# Fitting a minibinder to an Rhs element protein

An exposed β-sheet poses a mixed chemical problem. Its hydrophobic side chains need a cover of complementary shape, while its charged groups and backbone edge need polar partners to replace any water they lose. The site on this target, an Rhs element protein from Enterobacteriaceae, is made mostly of strands, and an 83-residue minibinder meets it with two helices, a strand and nearby loops.

Target sequence: MNEAKEKDLGTYKKSTLKTEKITRGLFSNDEITLIYFSEYSKRIVQEVFVFNVEDKKVKLKGYRYDSIN

Starting binder: ENLRLIRALQRLPEVFIHLRADFINRYFGRSGDDGRIPRIRFEFDENGEVKISTDGLDPEAQAALVAIAEQLQAAAERIAEQQ

A model of the two together, with the target as the first chain:
């Protein structure tokens, strides 16, 4: 592993699920939101996965990655 | 049902972490110390096409992120079908 390439984040440690949210649609698909804190040796980042669910089918709606610090 | 699906989908961060780390190391190198950390954001429209809203990506990086997004979508669909 190239240490210079990991200068801004460092080495991955773990991800912890912080929030799981289900939003029910009246006339639309249900939505699942999962929010993680992913810890690296130099930074902690927040990752958000948003899914649409229809009849047992899941589609990724969006993804977001932001540094917390 | 949704609890099973949520539990299954929790494996996605582990899959995506390696792809994301490679992407960040390759395309968001050390560009000075302006303190800016890359913010990655993408969405899929109703046609299933990915839209990248991450600023500052050159065309090669944008194409790589599109490929990652599509891999993540496919992984999520496989996980859901197994439930």
């Amino acid at each position: 592993m190239n240490e210079a390439k990991e200068k801004d984040l460092g080495t991955y440690k773990k991800s912890t699920l912080k929030t799981e949210k289900i939003t029910r649609g009246l006339f639309s698909n249900d939505e699942i939101t999962l929010i993680y804190f992913s810890e690296y040796s130099k930074r902690i980042v927040q990752e958000v996965f948003v899914f649409n669910v229809e009849d047992k089918k899941v589609k990724l709606k969006g993804y977001r990655y932001d540094s917390i610090n | 049902e949704n609890l099973r699906l949520i539990r299954a989908l929790q494996r996605l961060p582990e899959v995506f972490i390696h792809l994301r780390a490679d992407f960040i190391n390759r395309y968001f190198g050390r560009s000075g110390d302006d303190g800016r950390i890359p913010r990655i954001r993408f969405e899929f429209d109703e046609n299933g096409e990915v839209k990248i809203s991450t600023d500052g990506l050159d065309p090669e990086a944008q194409a790589a992120l599109v490929a990652i997004a599509e891999q993540l979508q496919a992984a999520a669909e496989r996980i859901a079908e197994q439930q």

All structures and binding outcomes here come from computation, and none has been measured.

## E1P

Replacing the binder's Glu1 with proline is predicted to improve binding. The glutamate, in the loop before helix 1, has no lasting contact with the target, whereas Pro1 rests against target Ile22, Asp30, Ile32 and Val53. Binder Leu5 and Ile6 give up their contacts with target Ile32. A nonpolar ring probably suits this largely hydrophobic patch better than a carboxylate does, especially beside an aspartate. This candidate becomes the running best.

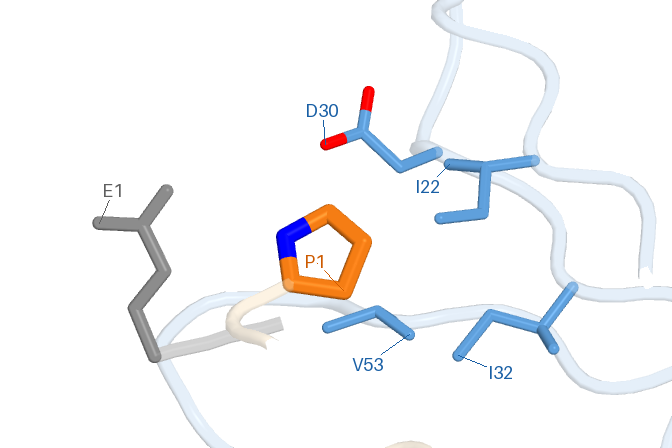
E1P near target Ile22, Asp30, Ile32 and Val53, with the old binder laid onto the new pose, the old side chain in gray, the new one in orange and target residues in blue. Each close-up shows one of several predicted models, with close polar atoms joined by dashes; the text goes by what most predictions agree on, which may be fewer bonds.

## L5E and I37S

Together, L5E and I37S are strongly disfavored by the calculation. In the running best, Leu5 of helix 1 lies against target Val58, and the binder's loop residue Ile37 meets target Leu9, Arg43, Tyr65 and Ser67. The candidate cannot be placed reliably, so its contacts are unknown. Making both side chains polar plausibly removes useful hydrophobic surface, but their effects cannot be separated. Neither mutation is kept.

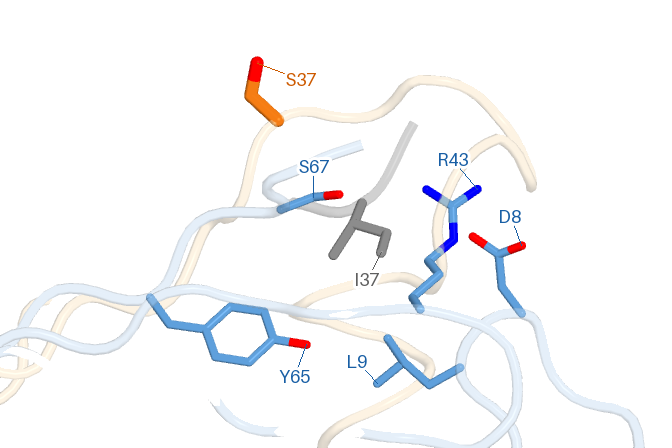
I37S laid onto the earlier design's pose, with target Asp8, Leu9, Arg43, Tyr65 and Ser67.

## Q73N

With Q73N, the binder is predicted to bind much worse. Its Gln73, in helix 2, lies along target Lys59 and Leu60 and hydrogen-bonds to the Leu60 backbone. Asparagine offers the same amide on a chain one methylene shorter, which may leave that backbone out of reach. No dependable bound arrangement emerges to confirm this, and Gln73 stays.

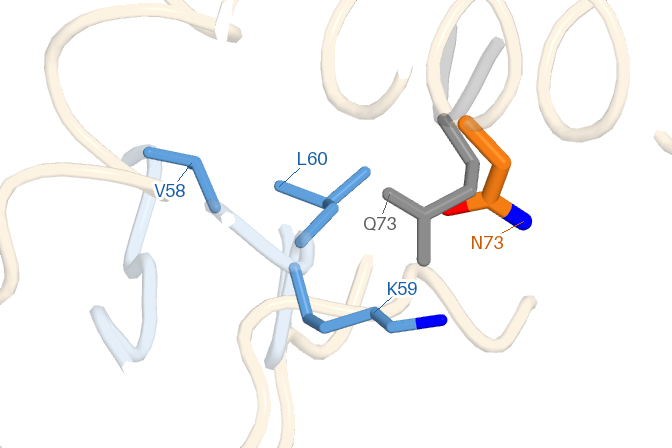
Q73N superimposed on the earlier pose, beside target Val58, Lys59 and Leu60.

## F16Y

F16Y is predicted to diminish binding sharply. Binder Phe16, in helix 1, sits against target Tyr63, while the tyrosine version finds no convincing position on the target. Tyrosine adds only a hydroxyl, but that group needs both room and a hydrogen-bond partner, and may lack one or the other here. The running best keeps phenylalanine.

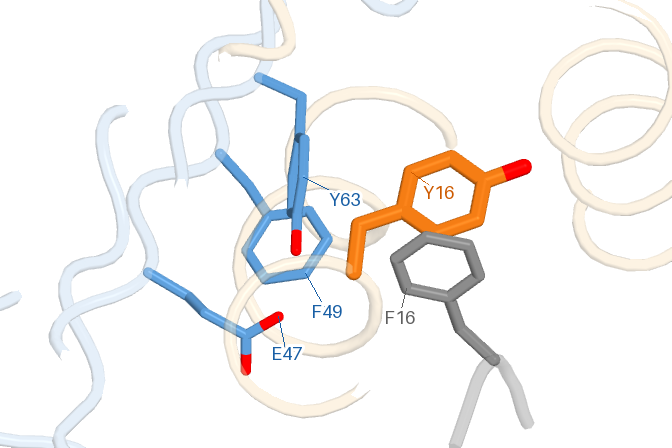
F16Y laid onto the earlier pose, with target Glu47, Phe49 and Tyr63.

## F28R

The modelled interaction gets weaker with F28R. Phe28, in the binder's first helix, only grazes target Asp8, whereas Arg28 lies against it and forms a salt bridge. This apparent gain does not explain the result. An exposed ion pair often earns little because both charges are already well hydrated, and the phenylalanine might also support the binder's own fold. The mutation is dropped.

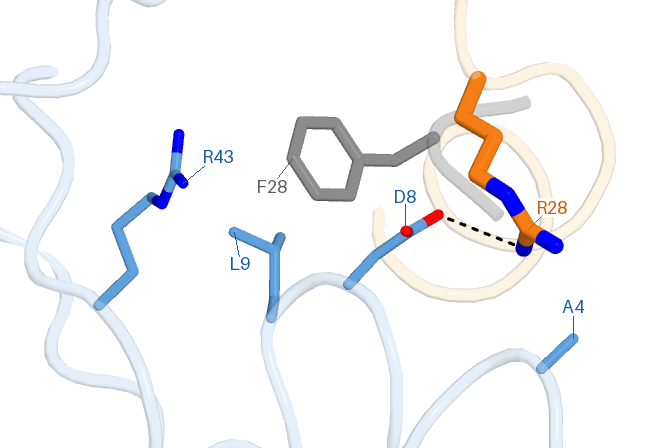
F28R with target Ala4, Asp8, Leu9 and Arg43.

## P13A

P13A is predicted to boost binding greatly. Both the old and new residues, in helix 1, contact target Tyr36 and Phe49, so the visible differences lie elsewhere. Binder Glu14 now touches and hydrogen-bonds to target Tyr36, and binder Ile17 reaches target Ser15. Meanwhile, binder Leu12 loses target Phe51 and binder Ile24 loses target Leu9.

Proline lacks the backbone NH that a helix uses for hydrogen bonding. That matters little at the chain's start, but can distort the middle of a helix. Alanine probably allows a more regular helix that presents its neighbors better. P13A joins E1P in the running best.

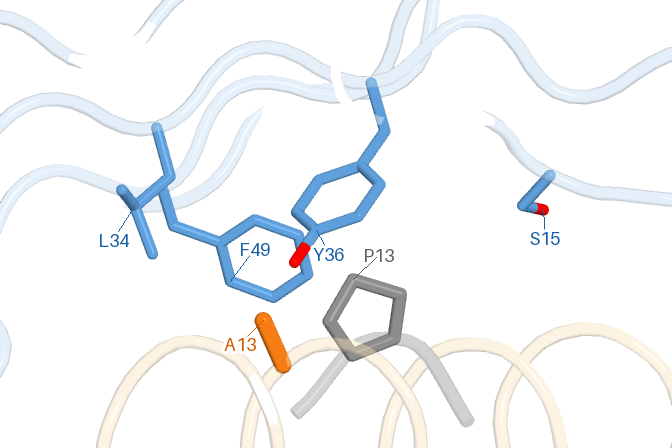
P13A with target Ser15, Leu34, Tyr36 and Phe49.

## E46D

E46D leaves predicted binding about the same. The binder's loop residue Glu46 just brushes target Lys59, and the shorter aspartate makes no consistent contact. With the charge preserved and only a marginal contact lost, little seems to be at stake. Glu46 is retained.

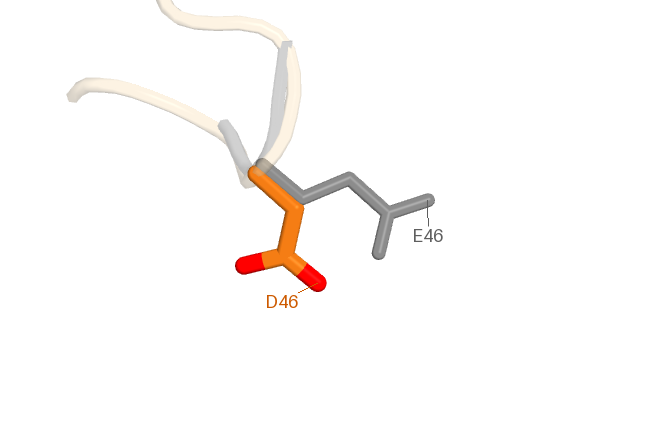
E46D, with no target residue near enough to be drawn.

## L9F

The calculation strongly disfavors L9F. In helix 1, binder Leu9 contacts target Phe51 and Val58, and phenylalanine does too. Elsewhere, binder Ile37, Leu72 and Ala76 lose target Asp8, Phe49 and Phe51, respectively. Binder His18 and Ala21 gain target Tyr12, and binder Ile24 regains target Leu9. The larger ring may wedge helix 2 away from the sheet, shifting the binder even though its immediate partners remain. Leucine stays.

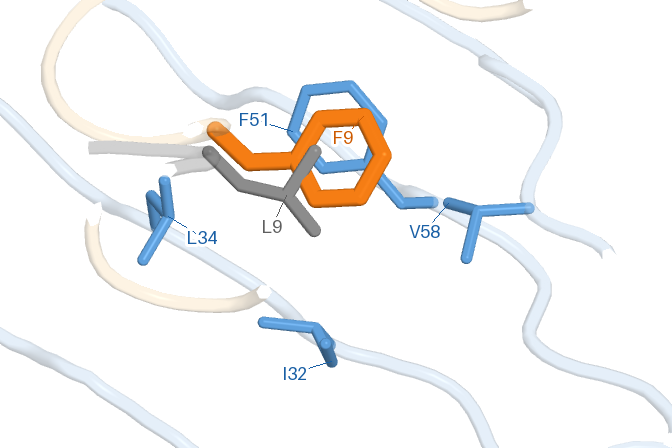
L9F among target Ile32, Leu34, Phe51 and Val58.

## I40M

I40M is predicted to impair binding. Ile40, on the binder's strand, touches target Tyr63 and Tyr65 and pairs with the Tyr65 backbone. Methionine preserves all of this. Binder His18 and Ala21 also gain target Tyr12 and Tyr40, respectively, and a close approach of like charges between binder Arg41 and target Arg64 disappears. The contacts therefore do not account for the loss. Isoleucine's β-branched shape may steady the strand better than flexible methionine, and it remains in place.

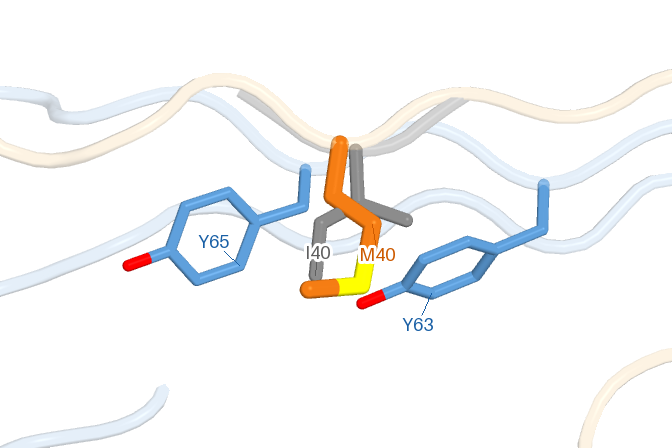
I40M beside target Tyr63 and Tyr65.

## F44I and E77I

The candidate carrying F44I and E77I is predicted to bind far worse. On the binder's strand, Ile44 keeps Phe44's contact with target Leu60 and its backbone hydrogen bond to target Lys61. In helix 2, binder Glu77 skims target Val58 and Lys59, while Ile77 skims only Val58. Binder His18 and Ala21 pick up target Tyr12 and Tyr40, respectively, and binder Ile37 loses target Asp8. Isoleucine may cover the target's leucine less fully than an aromatic ring, but this pair alone cannot assign blame. Neither mutation is carried forward.

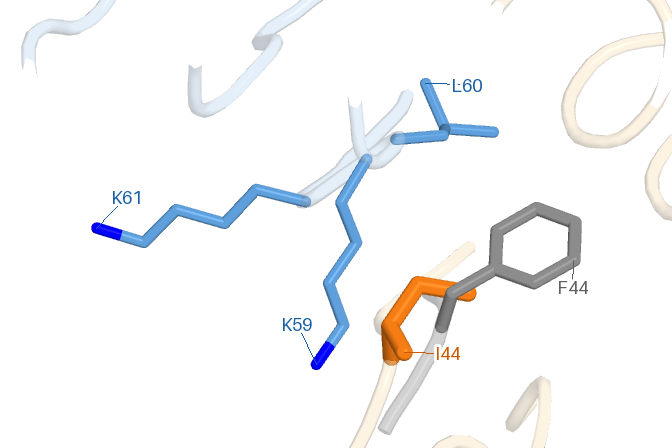
F44I with target Lys59, Leu60 and Lys61.

## E14D and I40A

Combining E14D with I40A makes the modelled interaction much weaker. In helix 1, binder Asp14 loses glutamate's hydrogen bond to target Tyr36 and scarcely reaches that residue. On the strand, binder Ala40 still touches target Tyr65 but loses the backbone pairing and the contact with target Tyr63. Binder Arg20 now touches and hydrogen-bonds to that Tyr63, binder His18 gains target Tyr12, and binder Ile37 loses target Asp8. Either shortened side chain could be responsible, and both mutations are discarded.

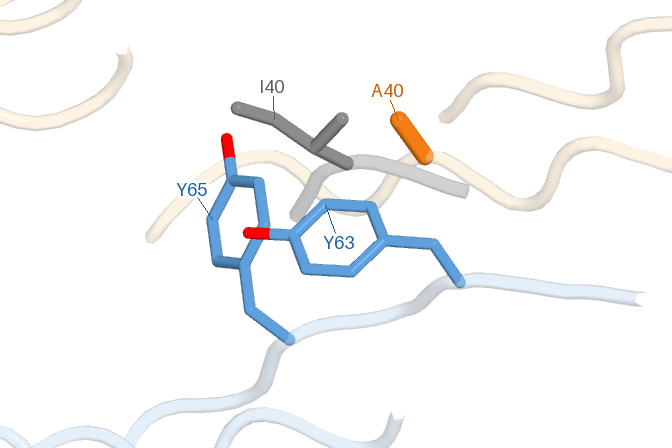
I40A beside target Tyr63 and Tyr65.

## E77I

On its own, E77I makes essentially no difference to predicted binding. Binder Glu77's faint contacts with target Val58 and Lys59 again shrink to a faint contact with Val58. This isolates half of the earlier pair and suggests that F44I caused that large loss, alone or in combination with E77I. The running best is unchanged.

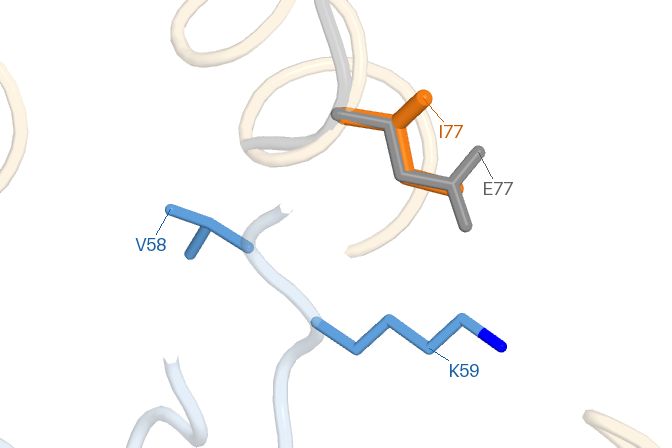
E77I near target Val58 and Lys59.

## D34L

The calculation is roughly indifferent to D34L. Neither aspartate nor leucine at this binder loop position holds a contact with the target. A hydrophobic side chain presumably offers little when it has no surface to bury against, and Asp34 stays.

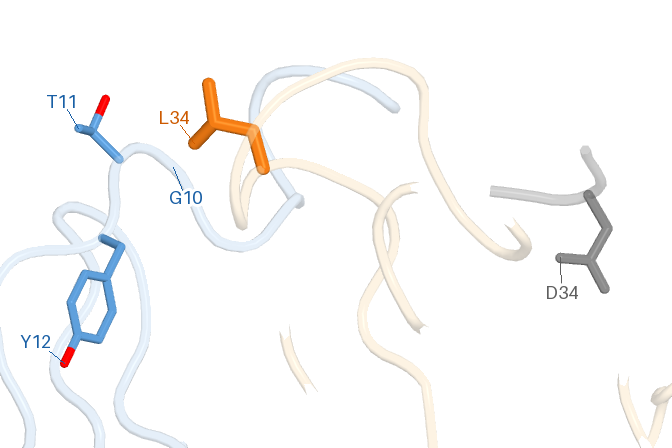
D34L with target Gly10, Thr11 and Tyr12, the old binder laid onto the new pose.

## F42W

F42W is predicted to impair binding severely. Binder Phe42, on the strand, contacts target Leu60 and Tyr63. Tryptophan keeps the Tyr63 contact and backbone hydrogen bond but loses Leu60, and nearby binder Ile40 no longer nestles against target Tyr63 and Tyr65. Binder His18 gains target Tyr12, and binder Gln73 gains a hydrogen bond to the target's Val58 backbone. The bulky indole probably disturbs side-chain fit along the strand by more than these gains repay. Phe42 is kept.

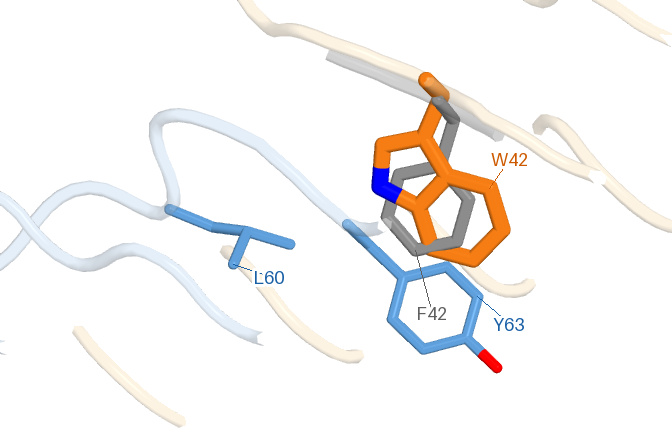
F42W with target Leu60 and Tyr63.

## A76I and A80W

The pair A76I and A80W is heavily disfavored by the calculation. In helix 2, binder Ala76 touches target Phe51, and isoleucine adds target Val58 and Leu60. Binder Ala80 touches target Lys57 and Val58, and tryptophan adds target Lys56, including a hydrogen bond to its backbone. Binder Ile37 trades target Asp8 for Tyr65. The added contacts do not explain the loss, although extra bulk at either position could keep the helix from seating comfortably. Neither mutation is adopted.

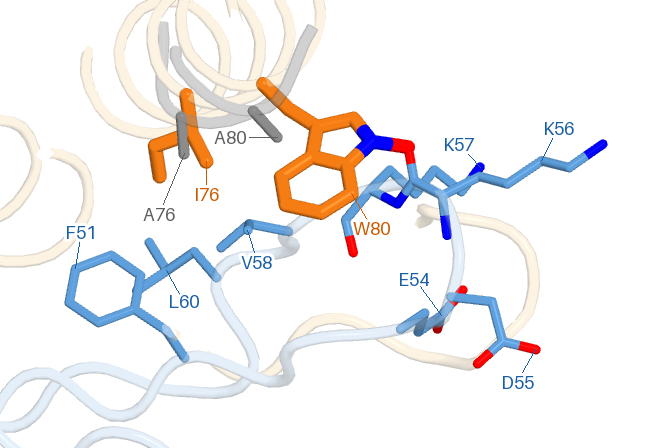
A76I and A80W with target Phe51, Glu54, Asp55, Lys56, Lys57, Val58 and Leu60.

## E77V and A80G

With E77V and A80G, the modelled interaction gets stronger. In helix 2, binder Val77 retains only a light touch on target Val58, losing glutamate's brush with target Lys59. Where binder Ala80 rests on target Lys57 and Val58, glycine merely grazes target Lys56 and Val58. These sparser contacts offer no clear explanation. Less bulk may let the helix end settle more easily, but neither mutation is tested alone. Both enter the running best.

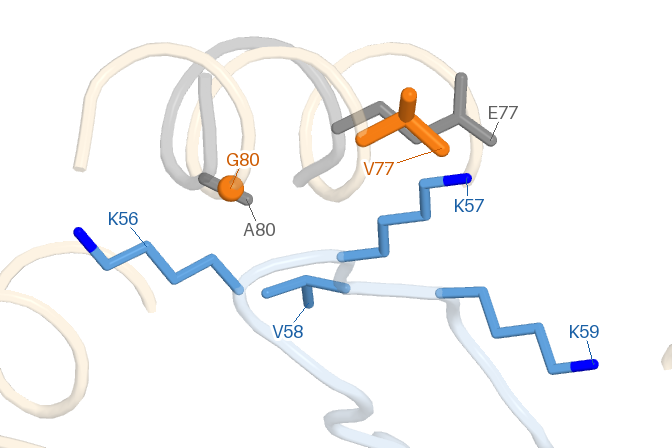
E77V and A80G with target Lys56, Lys57, Val58 and Lys59.

## The design with E1P, P13A, E77V and A80G

The best design overall carries these four mutations. It is predicted to bind far better than the starting binder, and its interface is modelled with confidence.

Final sequence: PNLRLIRALQRLAEVFIHLRADFINRYFGRSGDDGRIPRIRFEFDENGEVKISTDGLDPEAQAALVAIAEQLQAAAVRIGEQQ

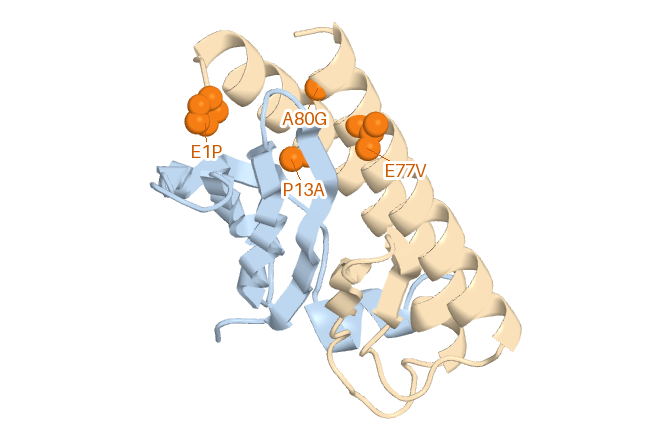
The whole final complex, with the target in pale blue, the binder in pale orange and side chains that differ from the start as orange spheres.

## What this target wants from a binder

Along helix 1, the predictions favor a closely fitted, mostly nonpolar face. That means binder Pro1 just before the helix, against target Ile22 and Ile32; binder Leu9 against target Phe51 and Val58; and binder Ala13 and Phe16 over target Tyr36, Phe49 and Tyr63. Polar links accompany this face, from binder Glu14 to target Tyr36 and from binder Arg20 to target Tyr40 and Glu47, though their separate contributions are untested.

On the binder's strand, the calculation prefers β-branched Ile40 and phenylalanine at 42 and probably 44, with their backbones paired to target Tyr65, Tyr63 and Lys61. In helix 2, it favors Gln73, long enough to reach the target's Leu60 backbone, and apparently small residues at 76 and 80, which are varied only in combinations.

The predictions argue against proline in the middle of helix 1, larger side chains at binder positions 9, 16 and 42, arginine at 28, and polar replacements at 5 and 37 together. Extra contacts alone are a poor guide here, as the predictions seem to favor side chains that fit without displacing their neighbors.